Shaping a nanobody against a RelE/ParE family toxin

A protein surface that mixes charged and nonpolar side chains poses a double problem. A binder must cover the greasy parts closely while providing partners for any polar groups it takes out of water. Our target, a type II toxin-antitoxin system RelE/ParE family toxin from Pseudomonadota, presents such a surface across strands, loops and part of a helix.

Target sequence: MRLVWSAMARNDRLRIMTVVAQDNPAAAVALDEAFRDKARRAARNPRLYKPGRCIETHEIVVTPNYVMIYQVQEDEVEILRILHARQQWP

Starting nanobody: QVQLVESGGGLVQAGGSLKVSCAASGRTYSYPAMAWFRQAPGKEREFVSGILRSGSTYYADSVKGRFTISRDNTKNTVSLQMDSLKPEDTAVYYCAAGLLIRLYGGLRVEVDYWGQGTQVTVSS

In silico complex, binder last:
């Protein structure tokens, strides 16, 4: 399926890269590649990841600290948000 | 860029009816949840009603039976029909797009996009 990143998800991705790169540029790159690779996997198999806590969404645990939220529409997988598991997630 | 635009607010007498509408642009209409919130002067913004892409609807207890949320996929609009209006319904009504989370004892909408609001005034 087609992979799409929402405006909010693109902003989340940039913000996370900026923060992590201040301490460890290599870790920031590795994390961003993990976001991309897991998102591409969801686009290839939209039902791979189980339903998330948000109703009518799916949740990808990328690391213990980061979760991606996506939805499946028609011919697309859309990444809606990337949230820090302990700070932005109840 | 404007993601959500409310319309239809105004002045109405108690017991009357009013319909507010929200035009959503781009992908914001396709968000998992669309919702209405309201804020009266000096009070916190509170959840009024929500609708999922599936069509499932949710209402705050204070408006159940009086308010009806609906969506029009051809116009990318979400509407709130408000009947049997009371002075305590006076508020700025905000359209929102976000994520609906079921928690113990209730629902929470994590809002990603807010509209600018439309004033609804219910006179005695």
């Amino acid at each position: 399926m087609r992979l799409v990143w929402s405006a909010m998800a693109r902003n989340d991705r940039l913000r996370i890269m900026t923060v992590v790169a201040q301490d460890n540029p290599a870790a920031a790159v590795a994390l961003d590649e993990a976001f991309r690779d897991k998102a591409r996997r969801a686009a290839r198999n939209p039902r791979l990841y189980k339903p998330g806590r948000c109703i009518e969404t799916h949740e990808i645990v990328v690391t213990p600290n980061y979760v991606m939220i996506y939805q499946v529409q028609e011919d697309e997988v859309e990444i809606l948000r990337i949230l820090h598991a302990r700070q932005q997630w109840p | 860029q404007v993601q959500l635009v409310e319309s239809g607010g105004g002045l109405v007498q108690a017991g009357g009816s009013l319909k507010v509408s929200c035009a959503a642009s781009g992908r914001t209409y396709s968000y998992p949840a669309m919702a209405w919130f309201r804020q009266a002067p000096g009070k916190e913004r509170e959840f009024v009603s929500g609708i999922l892409r599936s069509g499932s609807t949710y209402y705050a207890d204070s408006v159940k039976g009086r308010f009806t949320i609906s969506r029009d996929n051809t116009k990318n609009t979400v509407s709130l029909q408000m009947d049997s209006l009371k002075p305590e319904d006076t508020a700025v009504y905000y359209c929102a797009a976000g994520l609906l989370i079921r928690l113990y004892g209730g629902l929470r909408v994590e809002v990603d996009y807010w509209g600018q609001g439309t004033q609804v005034t219910v006179s005695s």

Residues are numbered sequentially along each chain, not by an antibody scheme. All structures and outcomes here come from prediction and computed scoring of the interface, not from measurement.

The first design makes the substitution D112F in the binder's CDR3, and it ranks worse than the start. The aspartate lies against target M8 and forms a salt bridge with target R81. Phenylalanine might suit the methionine but cannot pair with the arginine's charge, a likely cost, although the variant has no reliable placement in which to check this.

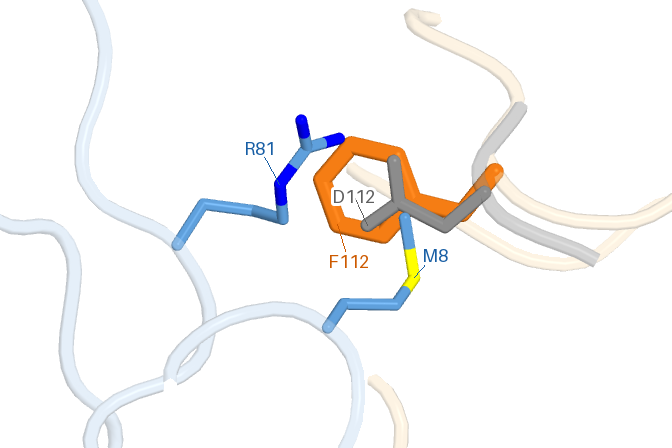
D112F beside target M8 and R81, with the old side chain in gray, the new one in orange and target residues in blue. Here and below, any dashes link polar atoms that lie close in one sampled model; the description keeps to bonds found in a majority of the models.

S30V, in CDR1, is far inferior by the score. Binder S30 makes a backbone hydrogen bond to target Q71 and another hydrogen bond to target Q73. The valine variant's position is uncertain, but trading a hydroxyl for branched hydrocarbon plausibly disrupts this polar patch.

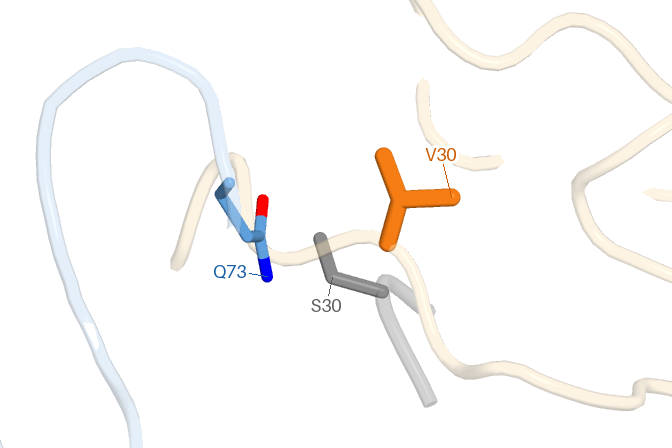
S30V beside target Q73.

L99V, in CDR3, ranks far worse than the start. The leucine rests on target C54, and no trustworthy complex emerges with valine. Both residues are nonpolar, so the loss suggests that reach and shape matter: valine is shorter and branches nearer the backbone.

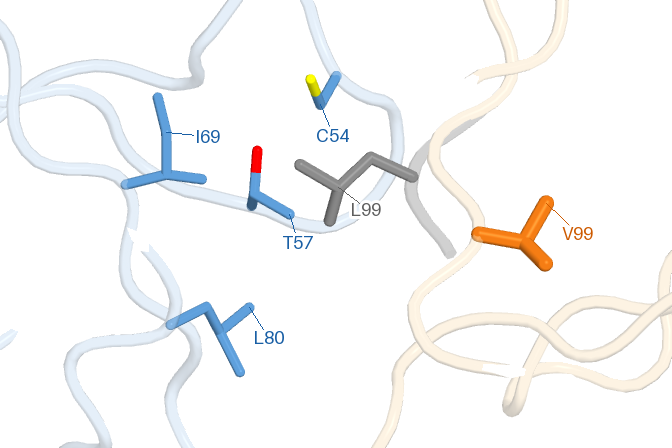
L99V laid onto the earlier design's pose, with target C54, T57, I69 and L80.

I101F, also in CDR3, ranks better and becomes the running best. Isoleucine touches target C54 and W89, while phenylalanine keeps both and adds target R53 and P90. Nearby, binder R102 gains a hydrogen bond between its backbone and that of target R53, and binder E110 meets target P90, though binder R27 leaves target V4. The broad ring seems to span the two target loops more fully and settle CDR3 against them.

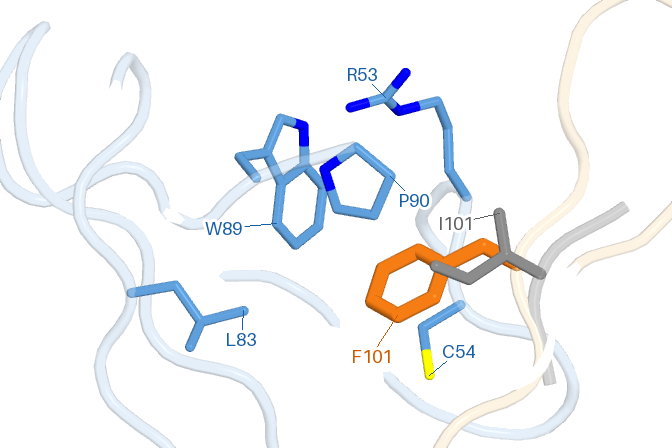
I101F among target R53, C54, L83, W89 and P90.

On this new background, D112Q is far inferior by the score. Aspartate contacts target M8 and R81 and forms the salt bridge, whereas glutamine retains only a hydrogen bond to R81. A neutral polar group appears to be a poor replacement for the negative charge.

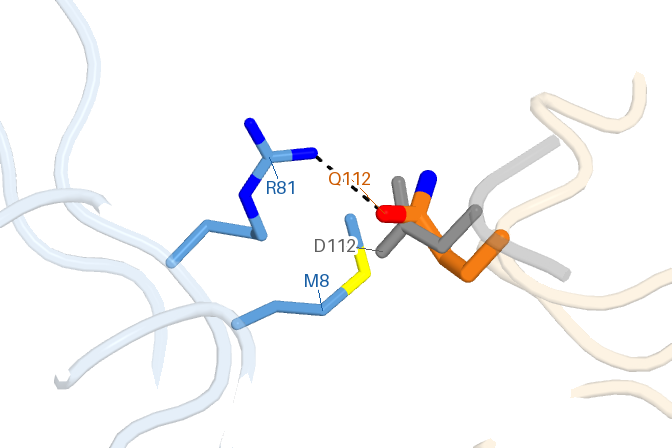
D112Q beside target M8 and R81.

The CDR3 substitution R102Y ranks worse. Tyrosine lies against target I55, as arginine does, but the backbone bond to target R53 disappears. Binder E110 also loses target P90, while binder R27 regains target V4. A side chain can thus influence a bond it does not itself make, perhaps by shifting the loop.

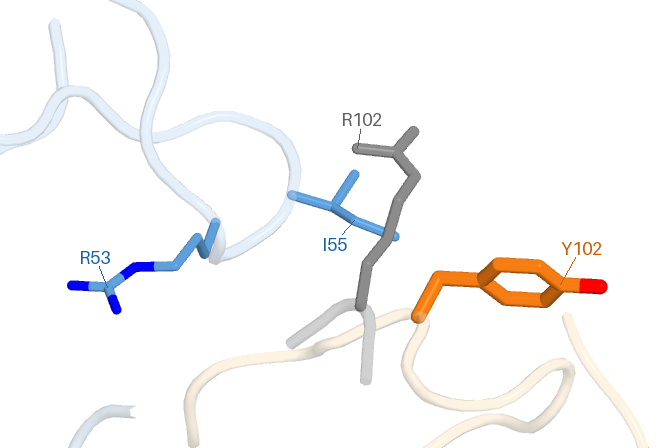
R102Y beside target R53 and I55.

With D112G, the design ranks far worse and cannot be placed with confidence. Glycine has no side chain to offer target M8 or R81, and it may loosen the loop. Aromatic, neutral polar and minimal replacements have all lost here, which points to the missing carboxylate as their shared weakness.

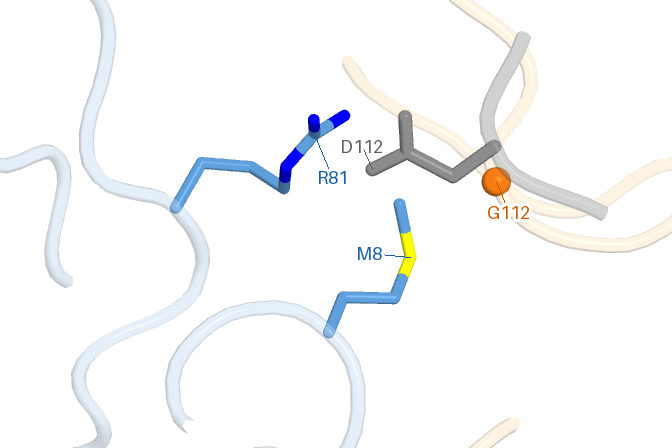
D112G beside target M8 and R81.

L52R, in CDR2, is far inferior to the running best by the score. Leucine sits against target E56, so arginine might seem to offer a salt bridge, yet the variant yields no dependable pose. Its long, charged side chain may simply not fit the space that leucine occupies.

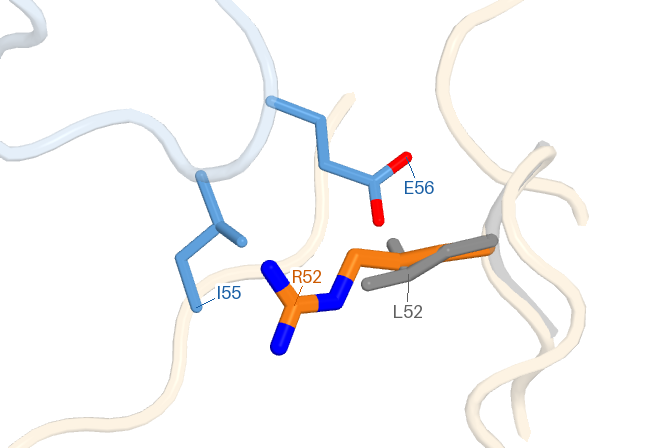
L52R laid onto the earlier design's pose, with target I55 and E56.

E110L, in CDR3, is superior by the score and is carried forward with I101F. Glutamate touches target P90, whereas leucine meets target L83. Binder R108 now reaches P90, and binder L99 gains packing against target R81 as binder D112 loses it. Pairing two leucines probably buries nonpolar surface more effectively, though the neighboring adjustments may contribute.

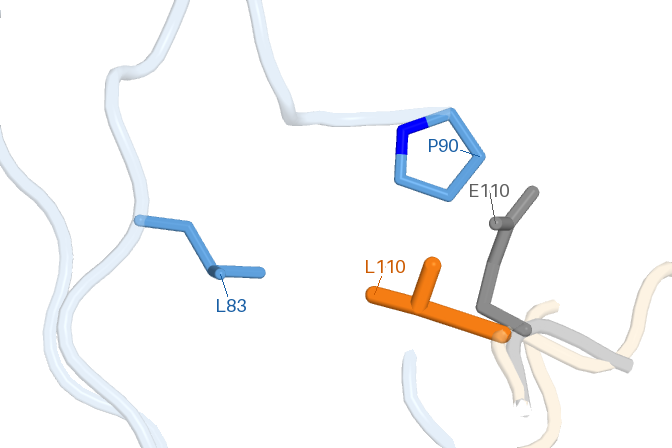
E110L beside target L83 and P90.

Y31H, in CDR1, ranks worse. Tyrosine leans on target L80, which histidine only grazes. The smaller, more polar ring presumably covers this hydrophobic strand residue less well.

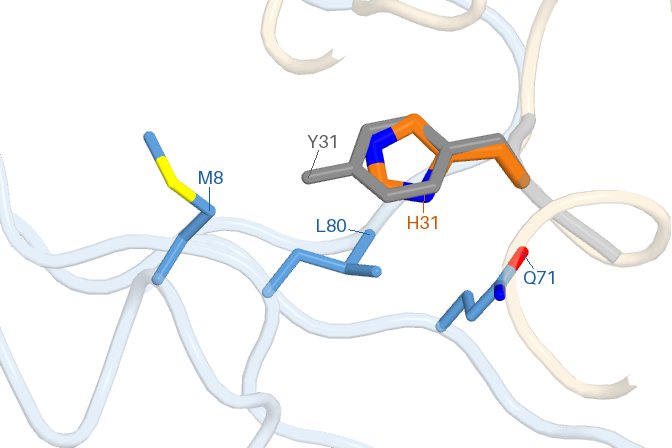
Y31H with target M8, Q71 and L80.

In CDR3, L100N ranks far worse. Both residues touch target I55 and share a main-chain hydrogen bond with it, so the local contacts alone do not explain the drop. Elsewhere, binder L99 loses target R81 and binder L103 loses target P90. One reasonable inference is that an amide against isoleucine pays for shedding water without giving leucine's hydrophobic return.

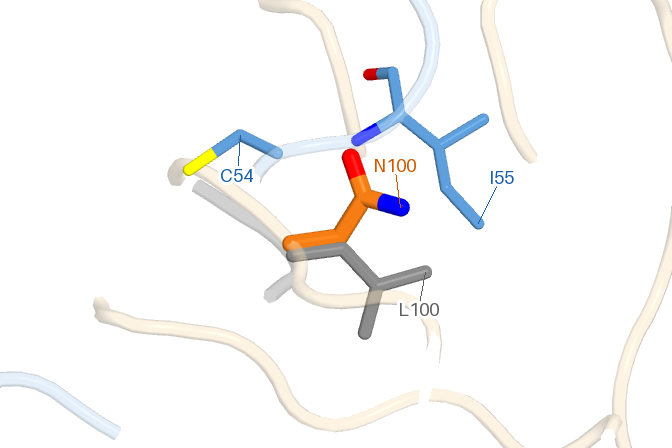
L100N beside target C54 and I55.

F101I restores the original residue and is inferior by the score. Isoleucine touches target C54, W89 and P90 but misses target R53. The backbone bond from binder R102 to that arginine goes too, as do the contacts of binder L99 with target R81 and binder R108 with target P90. The reversal supports the ring's value even with L110 present.

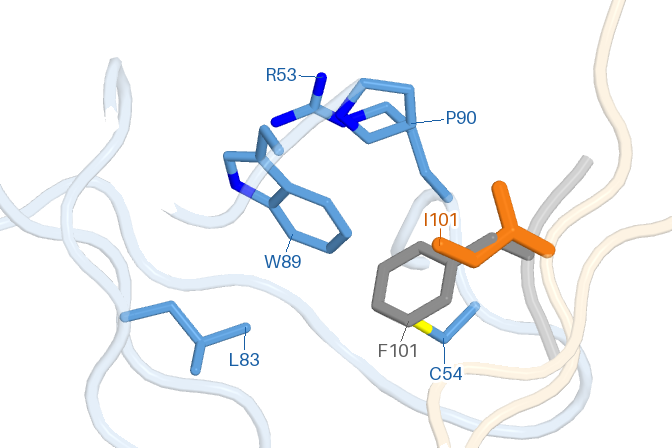
F101I among target R53, C54, L83, W89 and P90.

A33F, in CDR1, ranks better and joins I101F and E110L in the running best. Neither alanine nor phenylalanine touches the target consistently. Instead, binder Y29 gains contact with target Q73 and E76, including a hydrogen bond to E76, while binder R27 loses its salt bridge to that glutamate. The benefit looks indirect, perhaps because added bulk repositions CDR1.

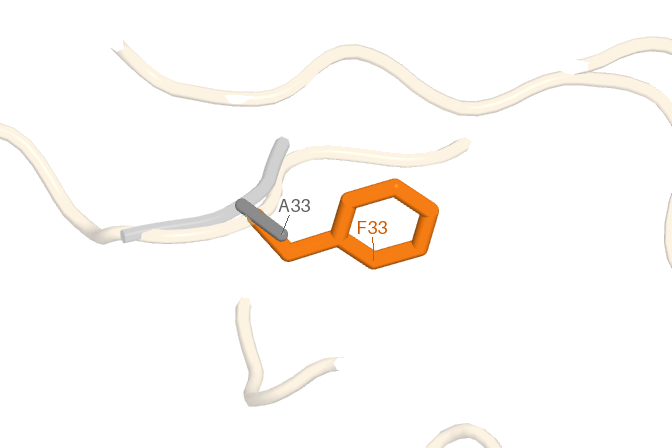
A33F in the binder, with no target residue close enough to be drawn.

Y29F, in the same loop, ranks about the same, so tyrosine stays. It lies against target Q73, E76 and E78 and hydrogen bonds to E76, whereas phenylalanine holds no lasting contact. Hydrogen bonds from binder S30 to target Q73 and binder R53 to target E56 are also lost. However, the salt bridge from binder R27 to target E76 returns, which may compensate.

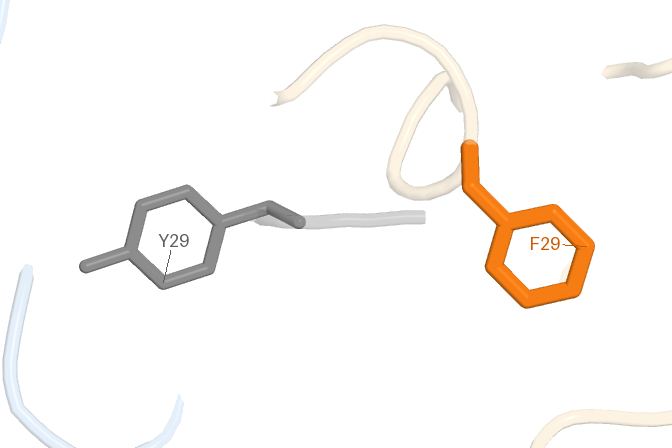
Y29F with the old binder laid onto the new pose and no target residue close enough to be drawn.

L52G is inferior by the score. In the running best, this CDR2 leucine covers target I55 and E56, while glycine hardly reaches E56. Binder R53 gains packing on target E56 and a hydrogen bond to its backbone, apparently too little to offset the loss. Together with L52R, this suggests a preference for moderate nonpolar bulk.

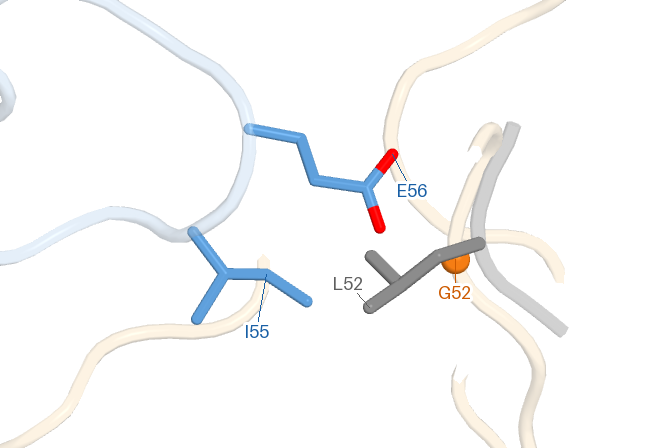
L52G beside target I55 and E56.

L103G, in CDR3, is about level by the score and is not kept. Leucine touches target P90, glycine merely brushes target R53, and binder S30 loses a hydrogen bond to target Q73. The leucine may be dispensable because other binder residues also cover P90.

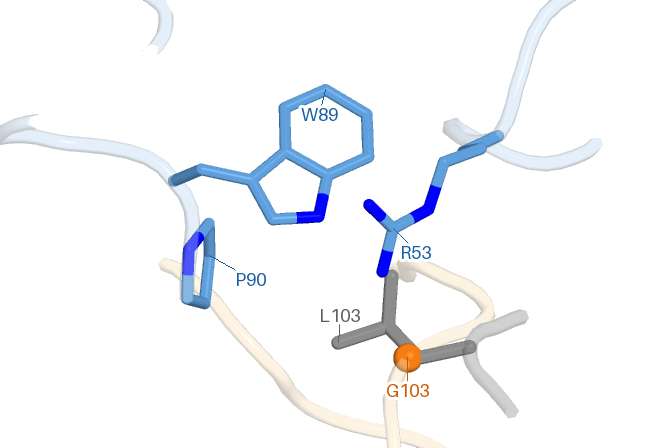
L103G with target R53, W89 and P90.

The best design overall combines A33F, I101F and E110L. It ranks far better than the start, and its interface is predicted with confidence.

Final nanobody: QVQLVESGGGLVQAGGSLKVSCAASGRTYSYPFMAWFRQAPGKEREFVSGILRSGSTYYADSVKGRFTISRDNTKNTVSLQMDSLKPEDTAVYYCAAGLLFRLYGGLRVLVDYWGQGTQVTVSS

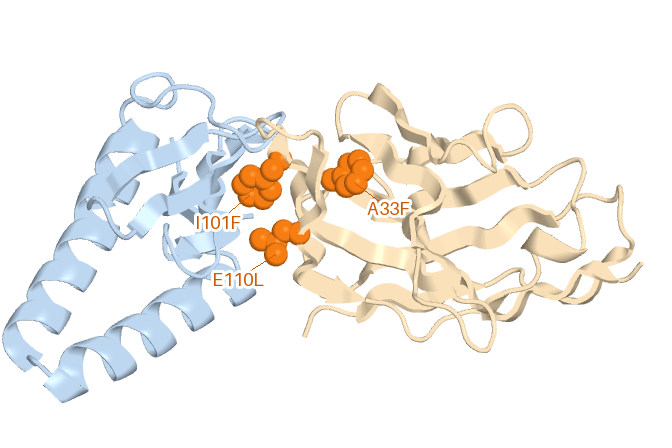
The final complex, with the target in pale blue, the binder in pale orange and the side chains from A33F, I101F and E110L as orange spheres.

The predictions favor a binder whose CDR3 supplies well-shaped hydrophobic side chains: leucine at 99 against target C54, leucine at 100 against target I55, phenylalanine at 101 across target R53, C54, W89 and P90, and leucine at 110 against target L83. Backbone hydrogen bonds from binder L100 and R102 accompany this packing, and aspartate at 112 supplies the charge that pairs with target R81.

Outside CDR3, they favor a small hydrogen-bonding serine at binder position 30, tyrosine over histidine at 31, a bulky phenylalanine at 33 that seems to act indirectly, and leucine at 52. Binder positions 29 and 103 each tolerate the one replacement tried. For predicted binding, the changes to avoid are removing the charge at 112, shortening 99, making 100 polar, shrinking 101, and placing valine at 30, tyrosine at 102, or arginine or glycine at 52.